The target was a BACON domain-containing protein from Bacteroidaceae, and the sequence used may represent a single domain of it.

Target sequence: MLISFFVSALMVACSDPDCLNRTDISDDRPEDMMEIKDCIHLSGHEVVFDNTANIDTITTGSNIWYFTGLVDYDTYEGIYTFTSDSQEDERIFQYYWISYRKIGLNTIQIIVKENLTYYSRKIKLEVCSGNFYDHISIIQKGLSK

The site centred on an exposed strand, Y76 to T81, in which aromatic and aliphatic side chains lay beside the acidic E77. The following loop carried F82 and D85, with R91 and Y133 nearby. All structures and outcomes described here were computed by modelling, and none was tested in the laboratory.

Starting binder, a 72-residue minibinder: MRIKRVTPTKEGDIIRAIIDYEVDGKNYESEVEMPKSAKKKEFELEIPDSDEPIEGEITLIDDRPVKIKFKR

The predicted pose of the binder on its target:
């Protein structure tokens, strides 16, 4: 018995988000001077953990946004997530002491491992929708002296 | 000069990173392409009126995230 599997490669190019007001764009304005509106609406921009293993959540006002990566605040050196990988719901991304994922399209779950050092550690979790970029500052304290 | 954002994509066997940066209040965009088979590539960002570009490196880690570093 032959079982035929049809693999449909749906090339779902995500539609442009509404955060670019395309009807208001003038040809005479540089794109970098265009007002870019918040179309993600993060419920908060900072999560501070004590040194213990922990979990927290941040919500979005939109379900059209993607993770871009974990990046250094000053240099933008970091680990960057491909847009195609970031679109999957419930996909867990892991880097060293942080795990994060999208739940139900509008919830960001952040999980941190225990910090056994005496130093705080800090990273930026970056998100985007179209050309609007935002981030969550994630800070985990070290052990008390 | 400031790096403003980095946007990686993959299209088939090609990795592309679009880098937006600012020099003296003006925005610039550069594109770095790398085949997956290369795994690592050095690149340069031009700085207007300077002979010293910003050097960077893109690395594909286990066919998933790309690591990007800058030398200046």
């Amino acid at each position: 018995m032959l079982i035929s599997f049809f693999v449909s490669a749906l090339m779902v190019a995500c539609s442009d988000p509404d955060c670019l007001n395309r009807t208001d764009i003038s040809d005479d304005r540089p794109e970098d001077m265009m007002e870019i509106k918040d179309c993600i609406h993060l419920s908060g921009h900072e999560v501070v953990f004590d040194n213990t293993a922990n979990i927290d959540t941040i919500t979005t006002g939109s379900n059209i946004w993607y993770f871009t990566g974990l990046v250094d605040y000053d240099t933008y050196e970091g680990i960057y997530t491909f847009t195609s990988d970031s679109q999957e719901d419930e996909r867990i991304f892991q880097y060293y002491w942080i795990s994060y994922r999208k739940i139900g399209l509008n919830t960001i779950q952040i999980i941190v491992k225990e910090n056994l050092t005496y130093y705080s550690r800090k990273i930026k979790l970056e998100v985007c929708s179209g050309n609007f970029y935002d981030h969550i500052s994630i800070i985990q304290k070290g052990l008390s002296k | 000069m400031r790096i403003k954002r980095v946007t990686p994509t993959k299209e088939g066997d090609i990795i592309r990173a679009i880098i937006d940066y600012e020099v003296d209040g003006k925005n610039y965009e550069s594109e770095v392409e790398m085949p997956k088979s290369a795994k690592k590539k050095e690149f340069e960002l031009e700085i207007p009126d300077s002979d010293e570009p910003i050097e960077g490196e893109i690395t594909l880690i286990d066919d998933r995230p790309v690591k990007i570093k800058f030398k200046r």

The binder's sixth strand paired with the target strand, V66 and I68 making backbone hydrogen bonds with target Y80 and G78. Side chains from its first strand lay against target Y76, Y80, F82 and Y133. Each trial was compared with the reference, meaning the best design up to that point, and every mutation was in the binder.

Trial 1 combined V66L and F70D, and predicted affinity fell sharply. Both positions belonged to the pairing strand: V66 rested on target F82, and the F70 backbone hydrogen-bonded to target E77. Leucine favors strands less than valine does, and aspartate would bring negative charge near E77. Either could have contributed, but the variant could not be placed on the target with confidence.

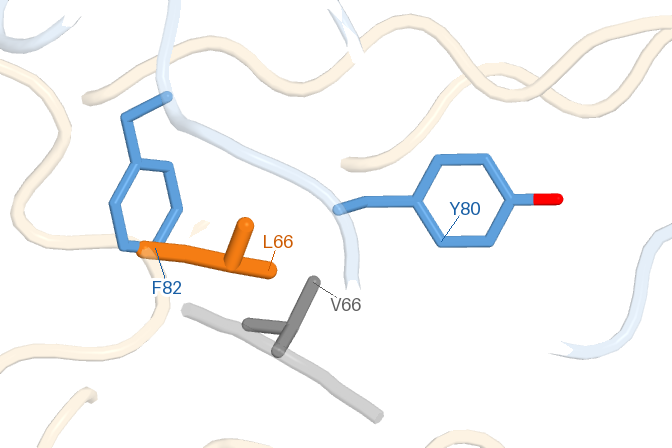
V66L, overlaid on the earlier pose near target Y80 and F82, with the old side chain gray, the new one orange and target residues blue. The close-ups each come from a single predicted structure, whose polar contacts are dashed; the text follows the consensus of the predictions, so the two can differ.

In trial 2, V6L, N27T and F70Y were predicted to destabilize the complex severely. Binder V6 had sat against target Y80, where a longer side chain might fit poorly, while N27 had no consistent contact. Tyrosine added only a hydroxyl at position 70. No reliable binding mode emerged to distinguish these effects.

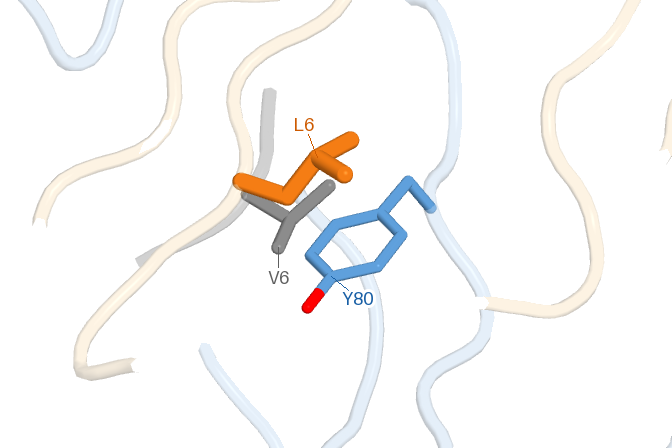
V6L beside target Y80.

Trial 3 introduced K10I, I15W and K67A, and the variant was predicted to bind much worse. Binder K10 and I15 had both touched target F82, K10 also formed a salt bridge with target D85, and K67 lay on target I79. The mutations removed the charge for that bridge, added bulk near F82 and truncated the side chain over I79, leaving the placement uncertain.

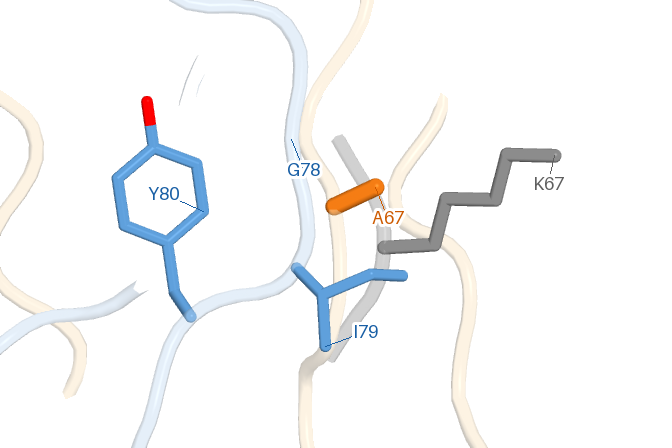
K67A, overlaid on the earlier pose, with target G78, I79 and Y80.

With R64E, I68L and F70K in trial 4, predicted affinity dropped steeply. Binder R64 had been close to the like-charged target R91, so glutamate might have seemed complementary. However, I68, which packed against target Y80, and F70 changed at the same time. Without a dependable pose, any benefit of the charge reversal could not be seen.

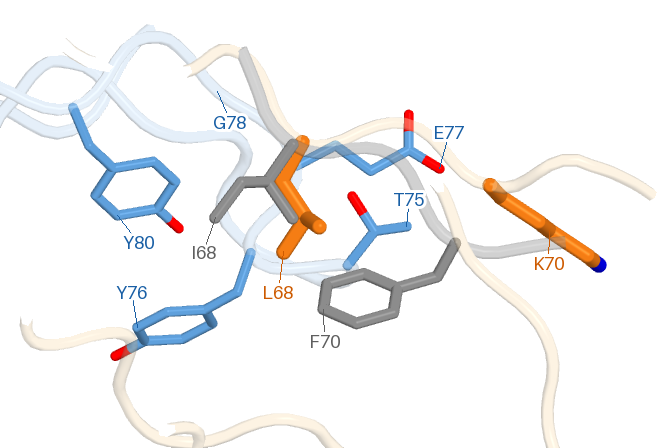
I68L and F70K, overlaid on the earlier pose, with target Y76, E77, G78 and Y80.

Trial 5 tested I68H alone, which was predicted to destabilize the complex strongly. The isoleucine had combined backbone pairing to target G78 with side-chain packing on target Y80, and the variant had no well-defined binding mode. Histidine retains the same backbone groups, so the loss probably arose from putting a polar ring where a hydrophobic, strand-favoring residue had been.

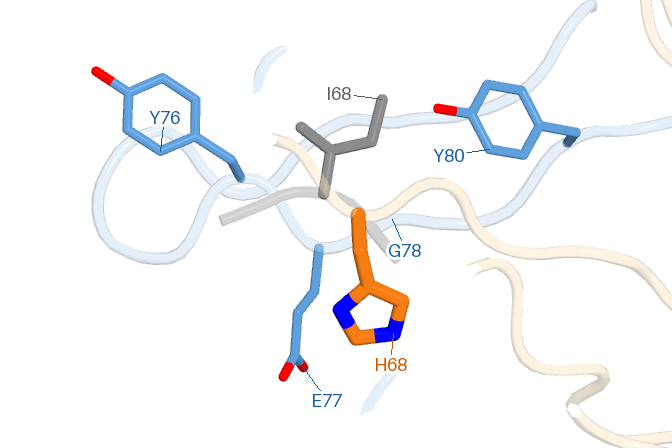
I68H with target Y76, E77, G78 and Y80.

Trial 6 paired R64F with K69E, and predicted affinity fell. Phenylalanine removed the positive charge near target R91, but glutamate replaced a binder lysine that had rested on target E77. Repulsion between the two acids was a plausible cause, as was a poor fit of the ring, though the model was too uncertain to show either.

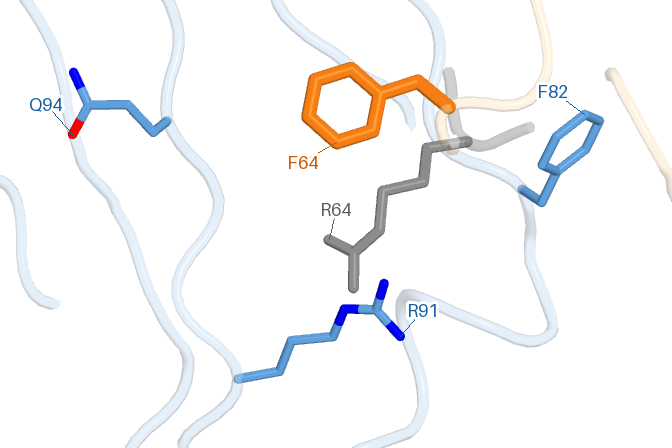
R64F, overlaid on the earlier pose, with target F82, R91 and Q94.

The N27G and I68T variant of trial 7 was predicted to bind far worse. Its position on the target was unresolved. Threonine is branched like isoleucine but smaller and more polar, so it would offer target Y80 less hydrophobic surface. Binder N27 lay outside the interface, although glycine there could have weakened the binder's own sheet.

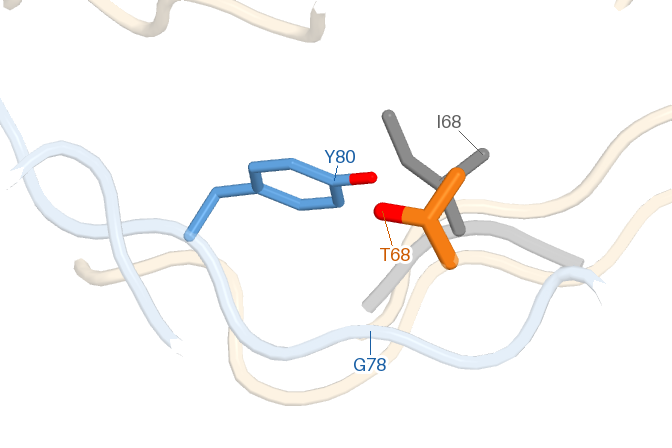
I68T beside target G78 and Y80.

In trial 8, V6M and P8L produced a large fall in predicted affinity. Binder V6 had contacted target Y80, and P8 had contacted both Y80 and F82. The replacements were hydrophobic but longer and more flexible, and no convincing pose remained, suggesting that compactness mattered in at least one position.

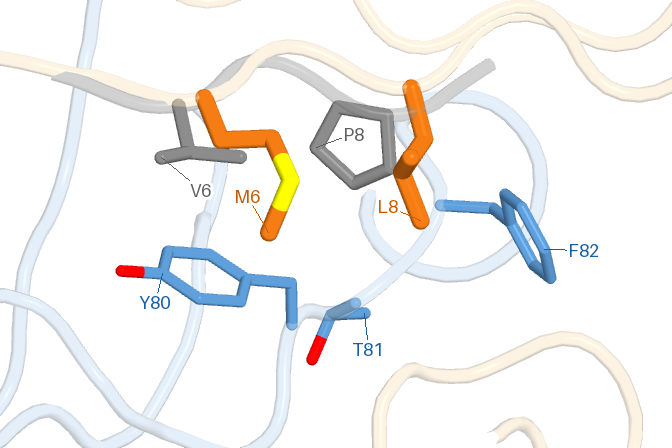
P8L and V6M, overlaid on the earlier pose, with target Y80, T81 and F82.

Trial 9 made the single mutation R72P, which was predicted to destabilize the complex. Neither arginine nor proline at the binder's C-terminus engaged the target consistently, so the contacts did not explain the result.

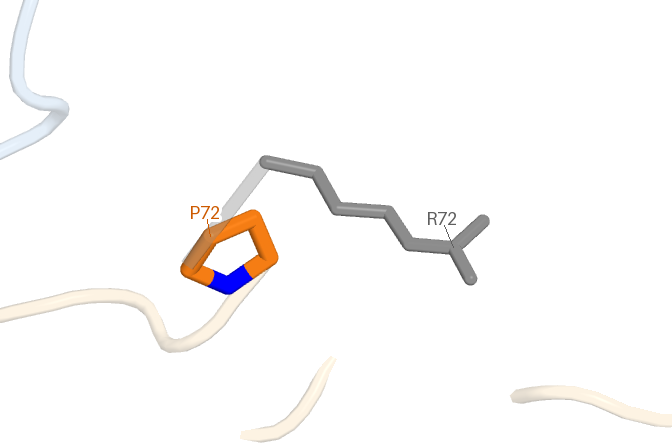
R72P, with no target residue near enough to be drawn.

Trial 10 combined K10P, K69Q and F70L, and the design was predicted to bind worse. Proline could not preserve the salt bridge from binder K10 to target D85, and glutamine removed a positive charge beside target E77. The aromatic ring at position 70 was also lost. The variant's placement was doubtful, and the starting design remained the reference.

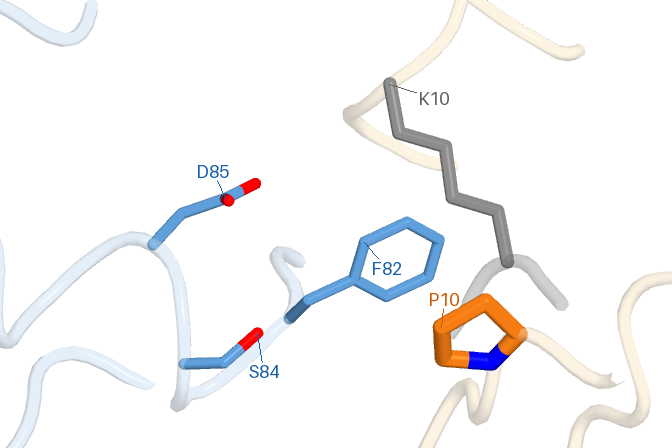
K10P with target F82, S84 and D85.

Trial 11 introduced R64L and V66I, and predicted affinity rose. Leucine removed the like-charge pairing with target R91, while only grazing target F82, D85 and R91. Isoleucine kept the backbone hydrogen bond to target Y80 and the packing on F82 and, unlike the leucine of trial 1, retained valine's strand-favoring β-branch. Binder F70 also gained packing against target E77. Relief of repulsion may have helped, but the two mutations were not separated. Both were carried into the new reference.

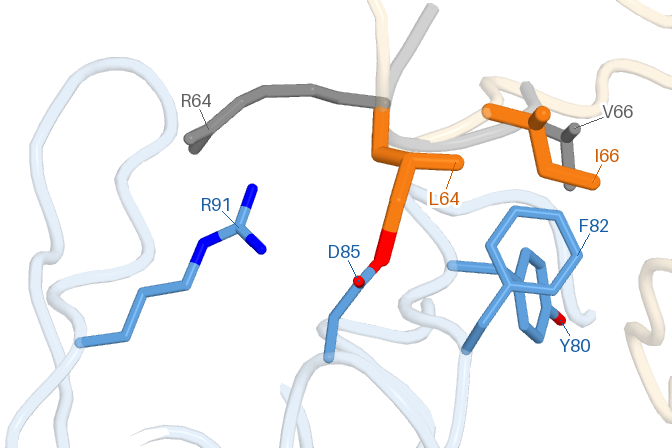
V66I and R64L with target Y80, F82, D85 and R91.

In trial 12, T7K, E42P and K67R were predicted to destabilize the complex. In the reference, binder T7 hydrogen-bonded to target Y133, whereas lysine scarcely reached it. R67 lay on target I79 as K67 had, and binder K69 and F70 gained packing on target E77 and Y76, respectively. The lost hydrogen bond, or a proline disturbing the binder's fourth strand away from the interface, may have outweighed those gains.

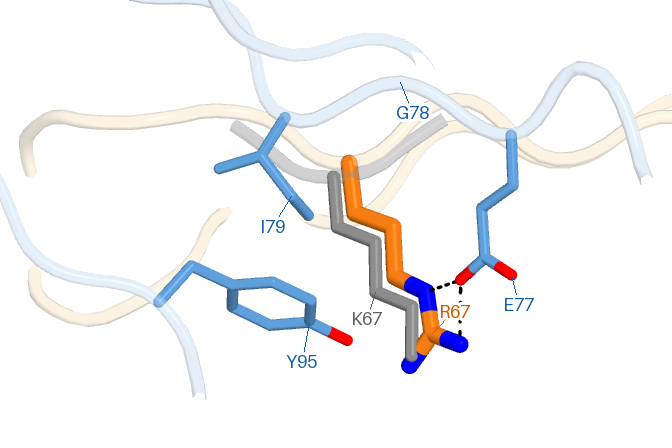
K67R with target E77, G78, I79 and Y95.

Trial 13 brought together R5L, T9L and K10Y, and predicted affinity fell substantially. Binder R5 had rested on target Y133, T9 had brushed target F82, and K10 had bridged to target D85. The variant lacked a trustworthy pose. As in trials 3 and 10, replacing K10 accompanied a loss, consistent with a useful salt bridge, although that mutation was never made alone.

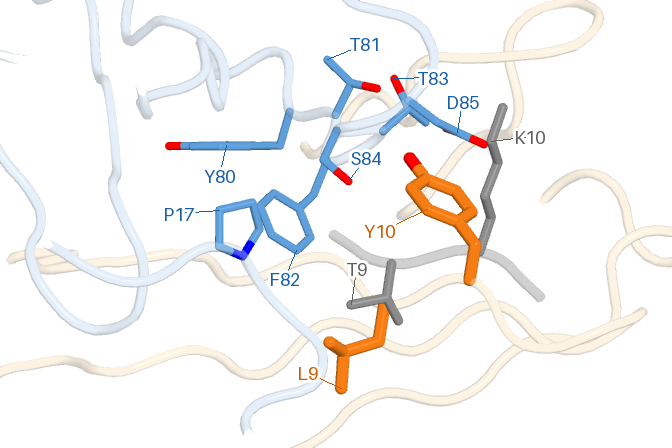
K10Y and T9L with target Y80, F82, S84 and D85.

Trial 14 combined M1F, P65T and K67R, which were predicted to stabilize the complex greatly. Binder F1 packed on target Y76, where methionine had made no stable contact. T65 stayed against target I79, and R67 added packing and a salt bridge with target E77 to its I79 contact. The pose shifted: binder D62 and D63 formed salt bridges with target R91, and P8 reached target T81, while I3 left target Y76 and F70 lost its contacts with E77.

Replacing proline frees a backbone amide and may have let the pairing strand settle differently. No single mutation could be credited, however, and K67R had also appeared in the unfavorable trial 12. All three were retained in the reference.

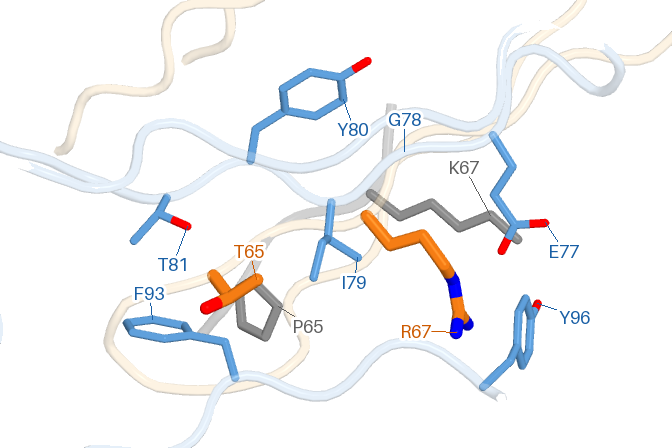
K67R and P65T with target E77, I79, Y80 and F93.

With L64S alone in trial 15, the design was predicted to bind worse. In the shifted reference, binder L64 made a backbone hydrogen bond with target F82 and packed against target Q87, R91 and F93. Serine kept the backbone bond and added hydrogen bonds to target D85 and R91, but gave up that packing, and the bridge from binder D63 to R91 disappeared. Binder I3 and F70 regained their earlier contacts. The new polar interactions apparently could not replace leucine's nonpolar bulk.

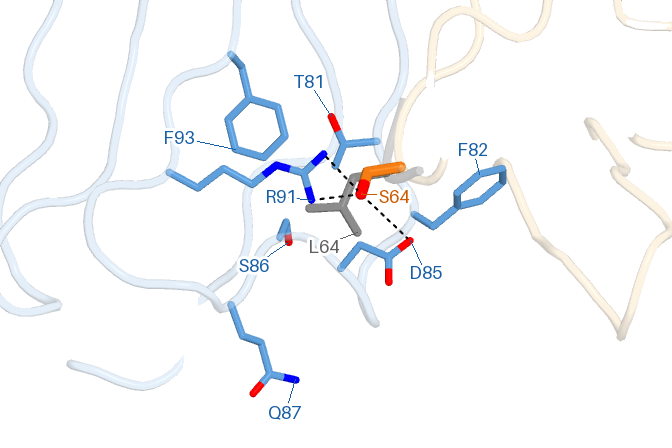
L64S with target F82, D85, Q87, R91 and F93.

Trial 16 applied R72P to the current reference, and predicted affinity rose. Unlike in trial 9, binder residue 72 now lay against target Y76, and proline preserved that contact. Binder F70 gained a backbone hydrogen bond with Y76, and K69 a salt bridge with target E77. Proline may have steadied the end of the strand, an advantage only once that end met the target. This variant became the reference.

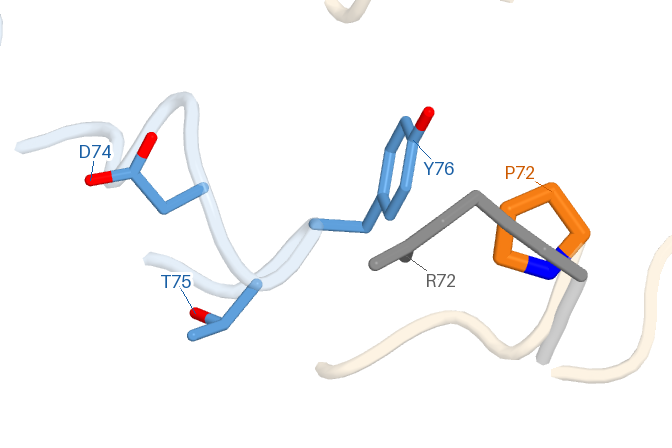
R72P with target D74, T75 and Y76.

In trial 17, L64N and R67K were predicted to destabilize the complex markedly. Binder K67 kept arginine's contacts with target E77 and I79, including the salt bridge. N64 kept the backbone bond to target F82 and the contact with D85, but lost the packing on Q87, R91 and F93. The bridges from binder R5 to target E126 and from binder D62 to target R91 also disappeared. The resemblance to L64S pointed to position 64, although R67K could have contributed.

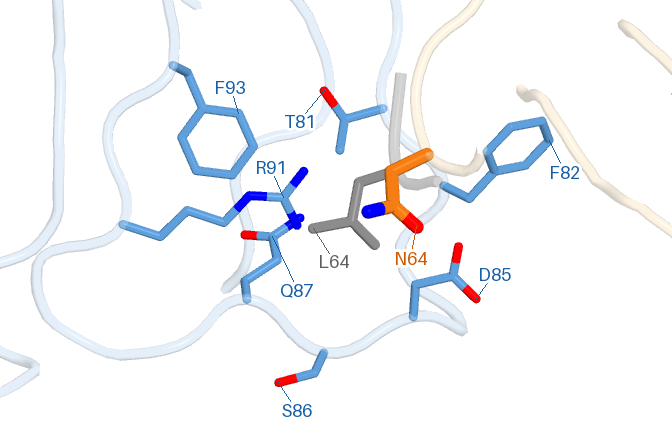
L64N with target F82, D85, Q87, R91 and F93.

The best design overall was that of trial 16, carrying M1F, R64L, P65T, V66I, K67R and R72P. It was predicted to bind far better than the starting design, with a confidently modelled interface.

Final binder: FRIKRVTPTKEGDIIRAIIDYEVDGKNYESEVEMPKSAKKKEFELEIPDSDEPIEGEITLIDDLTIRIKFKP

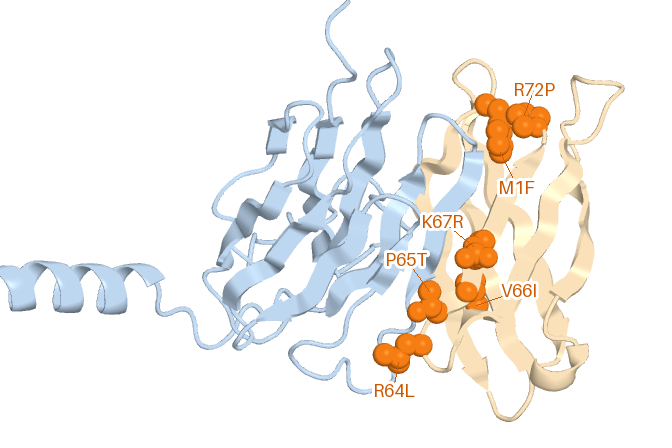
The final complex, with the target pale blue, the binder pale orange and side chains that differ from the start as orange spheres.

For this target, the predictions favored a binder strand paired with the exposed edge, with binder positions 64, 66, 68 and 70 hydrogen-bonded to the backbone of target F82, Y80, G78 and Y76, respectively. The target's Y80 and F82 rings were covered by compact hydrophobic binder residues: V6, P8, I15 and the β-branched I66 and I68. Leucine was preferred at binder position 64, against target Q87, R91 and F93, while binder F1 and P72 lay on target Y76. Complementary charges surrounded this core, with binder R67 and K69 meeting target E77, K10 meeting D85, R5 meeting E126, and D62 and D63 meeting R91.

The predictions most directly disfavored histidine at binder position 68 and serine at 64, suggesting that both sites should stay nonpolar. Evidence from combined mutations also argued against enlarging positions 6 and 8, replacing K10 or F70, and placing acids near target E77. Proline at position 72 was favored only when the binder's C-terminus already reached target Y76.